The target is a DUF2383 domain-containing protein from Colwellia.

Target sequence: MRFHQIKEIYQHIKDVNREFETFCQQLLKKTKDERLRMFIHYLIDKQDGNNDYLDTLIKSESHKVTDSWVDEDIEHGLAKKFIEYKQQTILSIDEILAINIEIIETINDWLLLIVDLSTNQTVKEHILDLIERQSQQSHKLVHSAHRMDDM

Starting minibinder sequence: MSLFSAILRFLRAVRRLFRLARGLRRVVRENGGLPSPEIRALAEALEAQEREVERTERAVERERRRRQ

A model of the two together, with the target as the first chain:
Amino acid sequence: MRFHQIKEIYQHIKDVNREFETFCQQLLKKTKDERLRMFIHYLIDKQDGNNDYLDTLIKSESHKVTDSWVDEDIEHGLAKKFIEYKQQTILSIDEILAINIEIIETINDWLLLIVDLSTNQTVKEHILDLIERQSQQSHKLVHSAHRMDDM
Amino acid sequence: MSLFSAILRFLRAVRRLFRLARGLRRVVRENGGLPSPEIRALAEALEAQEREVERTERAVERERRRRQ
Repeated sequence: MRFHQIKEIYQHIKDVNREFETFCQQLLKKTKDERLRMFIHYLIDKQDGNNDYLDTLIKSESHKVTDSWVDEDIEHGLAKKFIEYKQQTILSIDEILAINIEIIETINDWLLLIVDLSTNQTVKEHILDLIERQSQQSHKLVHSAHRMDDM
Repeated sequence: MSLFSAILRFLRAVRRLFRLARGLRRVVRENGGLPSPEIRALAEALEAQEREVERTERAVERERRRRQ
């Protein structure tokens, strides 16, 4: 996979968020527990909000990630599907949270590698801002899951 | 192994791959591009981690197929 503009990076993240959202929708079809359904809906809403935010960045972004990027080091990124989850077992709040947290952290480590490869300071700053936003979201998800356990 | 566990193992393997790649780049830069035992060890660890990513990816695909 090769990226030429920073908006392509944002689009890739949107695609991963949609895959996780689809995974969550599949879980909803099998989930009857109201607390678990509330948490899954919360996660879906967060993916929608994240993709809306990325859309604003894509529309405003004019910078290019051109010629400086080696696709080979990134081909092991997030391109693999996990959305066709057909297992009969219902996942717990902790299990779903673990998957979402791991996705966020994997995206952030990928973005940090892109920062290291980039020579454009404006691109670095935009990606670092996104990393920080995602880290804050990760913390919020953990806190939200703990509240669901207390309910 | 469940599909859940396979997915987590794959994601963690990919995350470790990125961290090793960043670490290697940093050490090479700090050493002025000169070879060292540390660079060689990280390069070997990176190669091993690439194989682990492939292995965990195959495990996810196997679990998906078993559930179809």

All structures and binding outcomes here are computational predictions, and none has been measured.

What happens with R15L+F18W+R67Y? The binder's R15 forms salt bridges with target E102, E105 and D109, its F18 rests against target T106, D109 and W110, and its R67 grazes a target loop. The variant is a far poorer predicted binder, with no reliable placement. Lost charge pairing or crowding by tryptophan could each contribute.

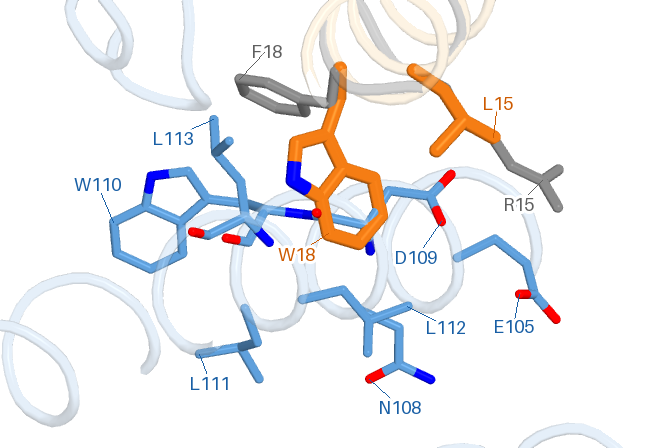
R15L and F18W overlaid on the earlier pose near target E105, D109 and W110, with old side chains gray, new ones orange and target residues blue. In every panel, a dashed line is a polar contact in that particular model; some don't hold up in repeat predictions, and the text doesn't count them.

How does V14P+R15Q fare? Binder V14 touches target T106, next to the salt bridges of R15. The pair badly underperforms the starting design in silico, and its pose is uncertain. Proline probably disrupts the binder's first helix, while glutamine cannot supply arginine's charge.

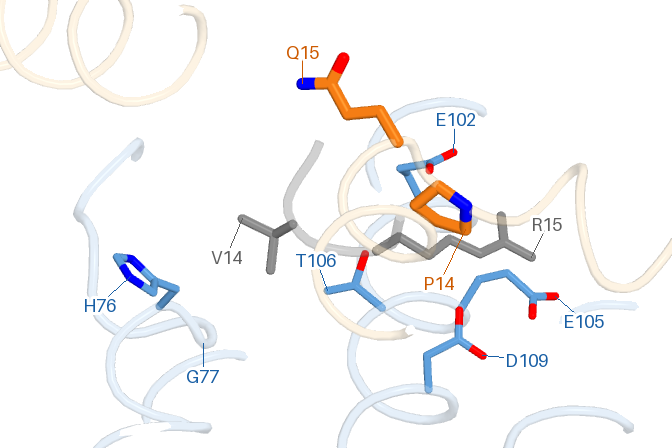
V14P and R15Q overlaid on the earlier pose near target E102, E105, T106 and D109.

What about F18W+R29E+R64Y? Binder F18 lies against target W110, R29 has no consistent partner, and R64 pairs with target E84. These substitutions are predicted to weaken binding, so the starting design remains the incumbent. Without a dependable pose, contacts cannot show which is responsible.

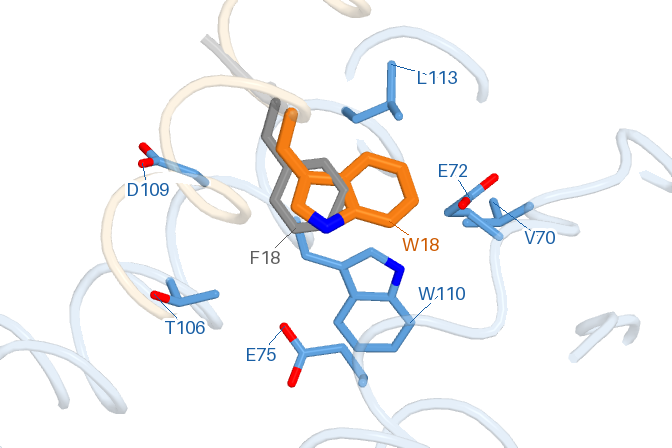
F18W with target T106, D109, W110 and L113.

Does F10S matter, given that binder F10 makes no lasting contact with the target? It is predicted to boost binding greatly, and the variant becomes the incumbent. S10 sits against target K81 and hydrogen-bonds to it. Binder I7, L11 and R15 gain contacts with target F23, K81 and T106, respectively, though binder L8 loses target I99. Trading an unused aromatic ring for a small polar group may let the helix settle more closely.

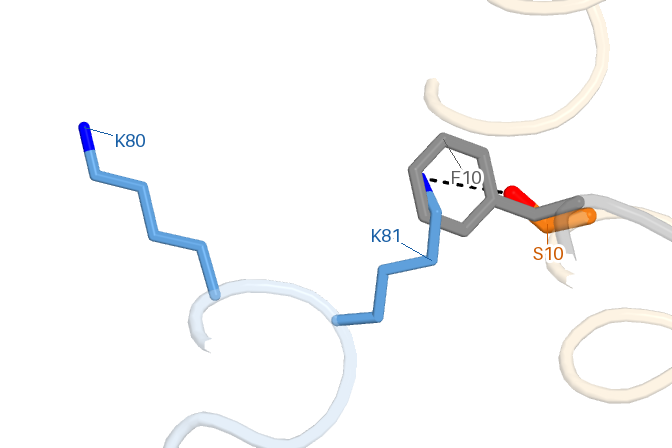
F10S beside target K80 and K81.

What does L17N+V53S do? These binder residues, one on each helix, both lean on target H76. Predicted binding falls far below the incumbent's, and no clear pose emerges. Both substitutions replace hydrophobic side chains with polar ones, which may loosen packing against the target or between the binder's helices.

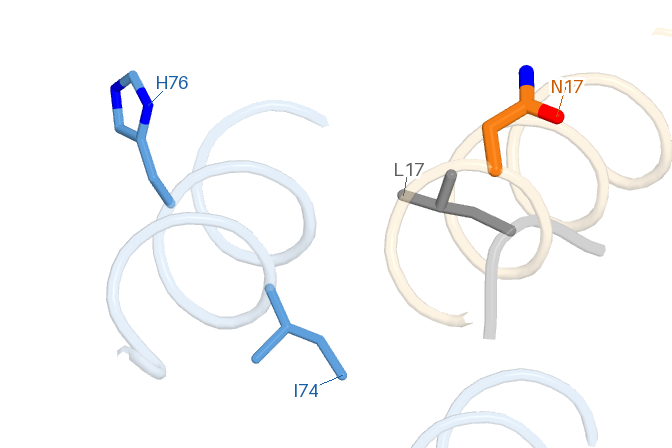
L17N near target I74 and H76.

How does E57Y compare, when binder E57 forms a salt bridge from the second helix to target K81? It underperforms in silico. Tyrosine still touches K81, but binder I7 loses target F23, and binder E50 comes near the similarly charged target D71. The bulky ring may nudge the binder into a less favorable fit.

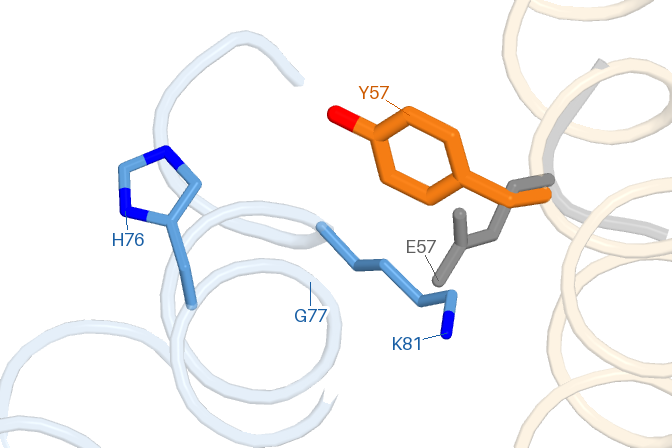
E57Y with target H76, G77 and K81.

What comes of R25H+R64A? In the incumbent, binder R25 contacts target L117, and binder R64 contacts target Y85. The result is a better predicted binder, and both substitutions carry forward. H25 lies against target D116 as well as L117, A64 retains the Y85 contact, and binder L8 regains target I99. Neither site seems to need a long, charged side chain, though the trial cannot divide the credit.

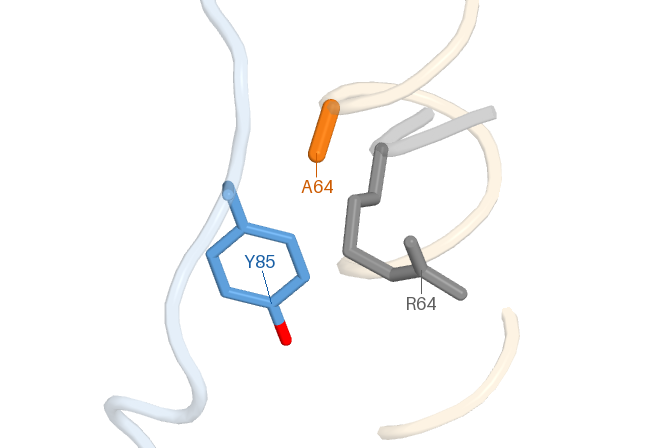
R64A beside target Y85.

Where does V53T+E57D+E61A lead? On the binder's second helix, V53 brushes target K81, E57 pairs with that lysine, and E61 has no regular partner. The trio is predicted to diminish binding. D57 keeps the salt bridge, T53 and A61 make no sustained contact, and binder L8 loses target I99. These small differences offer no clear explanation.

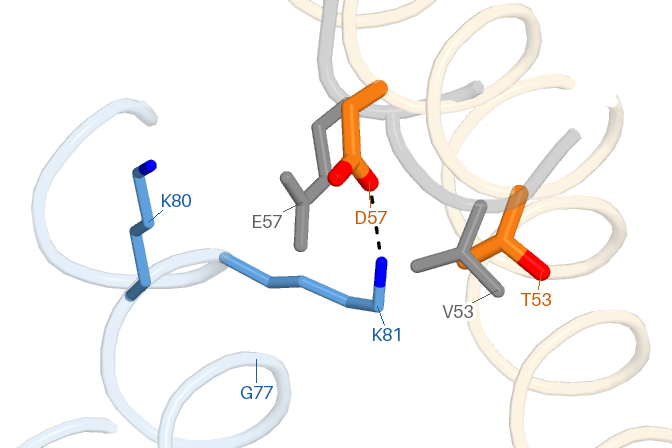
V53T and E57D near target G77, K80 and K81.

What is the effect of L8P, where the binder's leucine nestles against target I99 and E102? The variant underperforms severely in silico and cannot be placed with confidence. Proline lacks the backbone NH needed for helical hydrogen bonding, so it probably distorts the helix while also removing leucine's packing.

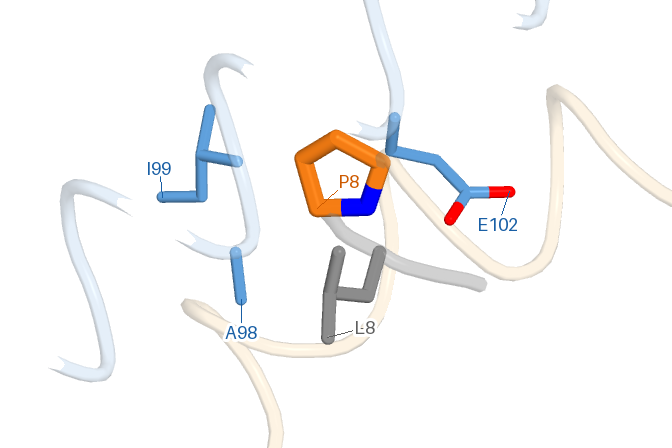
L8P overlaid on the earlier pose near target A98, I99 and E102.

And R15D alone? Binder R15 pairs with target E102, E105 and D109 and also touches T106. This substitution is predicted to weaken binding drastically, leaving no trustworthy pose. Here position 15 is isolated, and the likely reason is electrostatic: a short, negative side chain replaces a long, positive one facing an acidic patch.

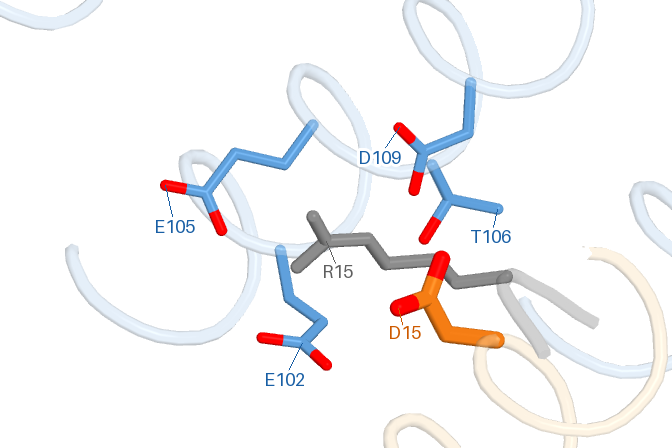
R15D with target E102, E105, T106 and D109.

How about R15V+L17I+H25Q? Binder R15 faces the acidic patch, L17 now touches target I74, and H25 meets target D116 and L117. This is a much poorer predicted binder, with an unresolved pose. Valine cannot form salt bridges, making it the leading suspect, although the other substitutions may contribute.

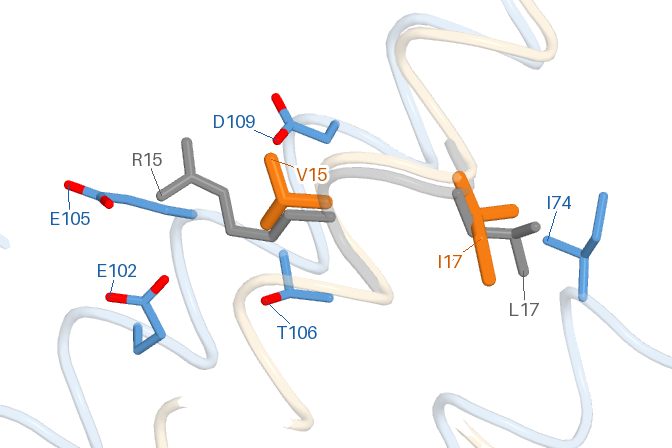
R15V and L17I overlaid on the earlier pose near target I74, E102, E105 and D109.

What follows from V14T+R67E? Binder V14 rests against target K81 and T106, while R67 skims target Q87. The pair underperforms the incumbent in silico. The binder shifts, with T14 hydrogen-bonding to target S135 and touching S138 and H139, and E67 approaching the negative target E125. Binder F4 and I7 lose packing contacts, which may outweigh the new hydrogen bond.

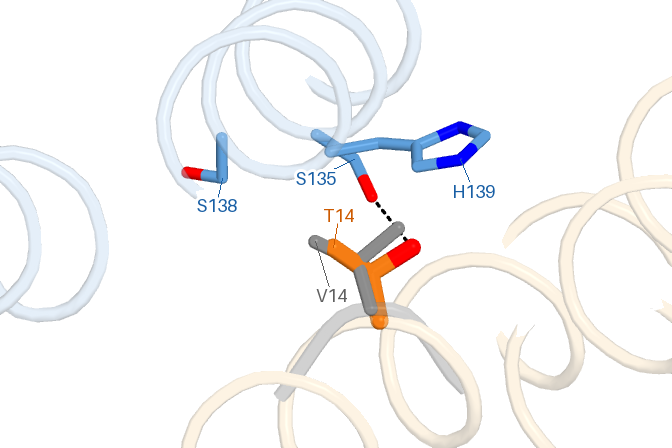
V14T near target S135, S138 and H139, with the old binder overlaid on the new pose.

Does L8E+L11M+E57D change the picture? Binder L8 touches target I99 and E102, L11 touches target F82, E102 and I103, and E57 pairs with target K81. The combination is predicted to diminish binding sharply, and no reliable pose results. Glutamate at position 8 is a plausible cause, since it puts negative charge beside both a hydrophobic residue and an acid.

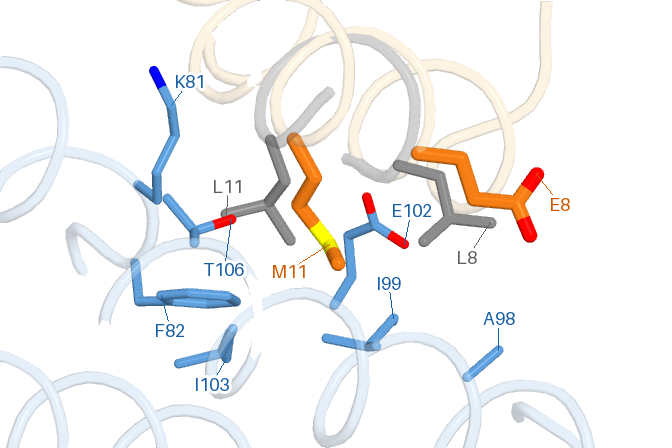
L8E and L11M overlaid on the earlier pose near target F82, I99, E102 and I103.

What happens with V14T+E57S+R67E? Binder V14 contacts target K81 and T106, E57 forms a salt bridge with K81, and R67 just reaches target Q87. This variant outperforms the incumbent in silico and replaces it. T14 stays against target T106, while S57 and E67 have no persistent partners. Only E57S separates it from the earlier V14T+R67E variant, so serine appears to help in this background, though its contacts do not reveal why.

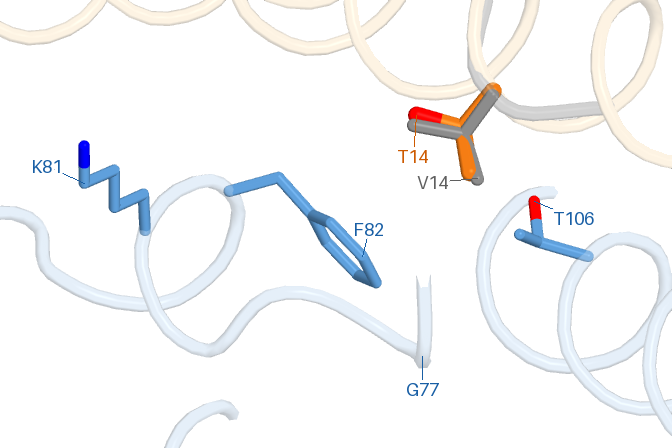
V14T with target G77, K81, F82 and T106.

How does R15T+A64W turn out? Binder R15 holds the acidic patch, whereas A64 only brushes target K86. The variant is a far poorer predicted binder. T15 hydrogen-bonds to target T106 and touches D109, and W64 spreads across target I83 through K86, hydrogen-bonding to the backbone of E84. These added contacts apparently cannot make up for the lost salt bridges.

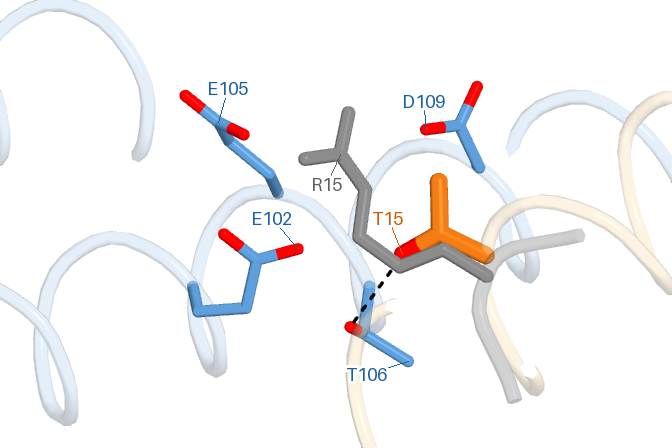
R15T with target E102, E105, T106 and D109.

What of F4S+R15Y+Q68Y? Binder F4 covers target E95, A98 and I99, R15 makes its usual salt bridges, and the terminal Q68 grazes target Q88. Predicted binding weakens greatly, and the placement is uncertain. Losing hydrophobic packing and charge pairing together probably undermines the first helix's hold.

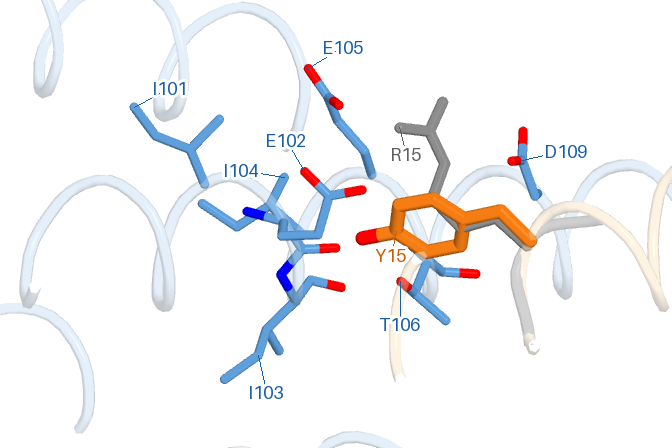
R15Y overlaid on the earlier pose near target E102, E105, T106 and D109.

What does F18R+H25K+E67R bring? Binder F18 sits against target T106, D109 and W110. H25 touches target L117 and hydrogen-bonds to the backbone of D116, while binder E67 has no steady partner. The variant underperforms by a wide margin in silico, without a convincing pose. Extra positive charge seems no substitute for well-fitted rings, even near an acidic surface.

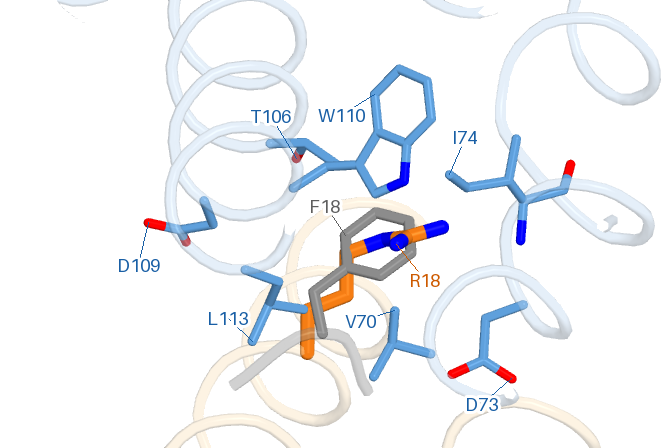
F18R with target T106, D109, W110 and L113.

How does R22P fare? Binder R22 lies along target L112 and L113 and forms a salt bridge with D116. The substitution is predicted to diminish binding greatly. P22 still touches target L113 and D116, but the salt bridge is gone, and binder H25 loses its hydrogen bond and packing with D116. Proline may be distorting the next helical turn as well.

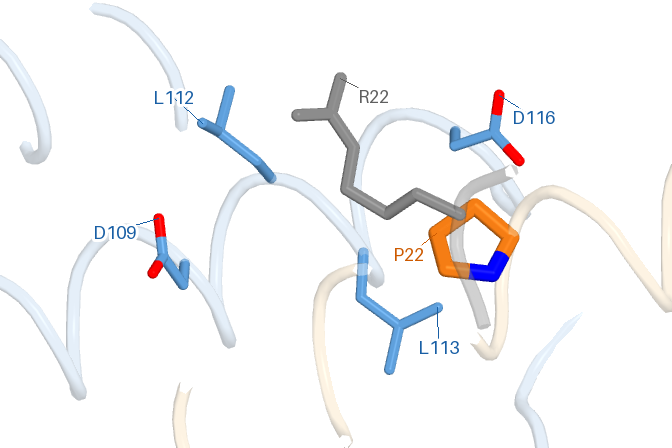
R22P with target D109, L112, L113 and D116.

What results from R15D+A64E? Binder R15 pairs with target E102, E105 and D109, and A64 lightly contacts target K86. The pair makes a much poorer predicted binder. It adopts a different pose, with D15 meeting target Y42 and K46, and E64 pairing with target R147. Repulsion from the acidic patch probably displaces the binder, so these new salt bridges come at the cost of the original fit.

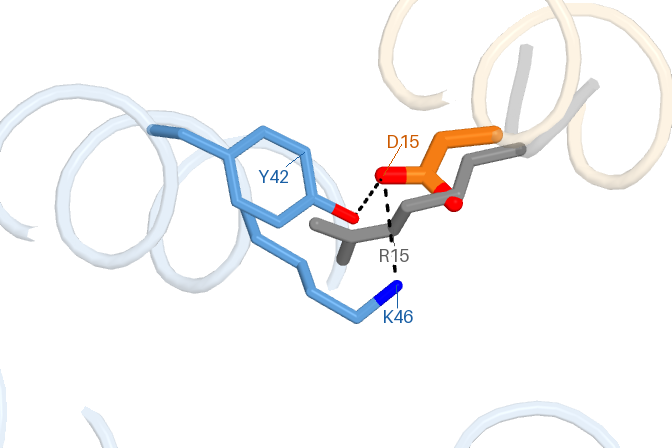
R15D near target Y42 and K46, with the old binder overlaid on the new pose.

The best design overall carries F10S+V14T+R25H+E57S+R64A+R67E. It is a far better predicted binder than the starting design, and its interface is modelled with confidence.

Final sequence: MSLFSAILRSLRATRRLFRLARGLHRVVRENGGLPSPEIRALAEALEAQEREVERTSRAVEREARREQ

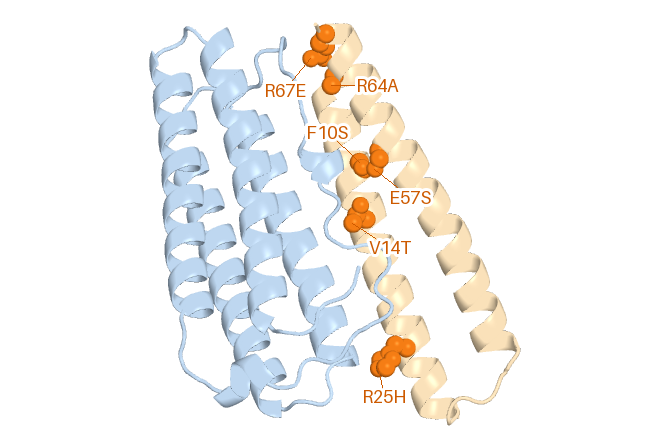
The final complex, with the target pale blue, the binder pale orange and side chains that differ from the start as orange spheres.

The predictions favor a binder whose first helix carries the interface. At one end, hydrophobic L3, F4, I7, L8 and L11 cover a target surface that includes F23, Y85, A98, I99 and I103. In the middle, binder R12, R15 and R19 complement target E102, E105 and D109, and every variant that replaces R15 is a far poorer predicted binder. Farther along, binder F18 supplies a ring against target W110, while A21, R22 and H25 meet the target's L113, D116 and L117 with a mix of packing and polar contacts.

Around this core, the predictions favor serine over phenylalanine at binder position 10 and, in the combinations tried, threonine at 14 and small side chains at 57 and 64. They disfavor proline in the first helix and negative charge facing the acidic patch. Less certainly, because the substitutions come in groups, they also disfavor replacing F18 or putting polar side chains at binder positions 4, 8, 17 and 53.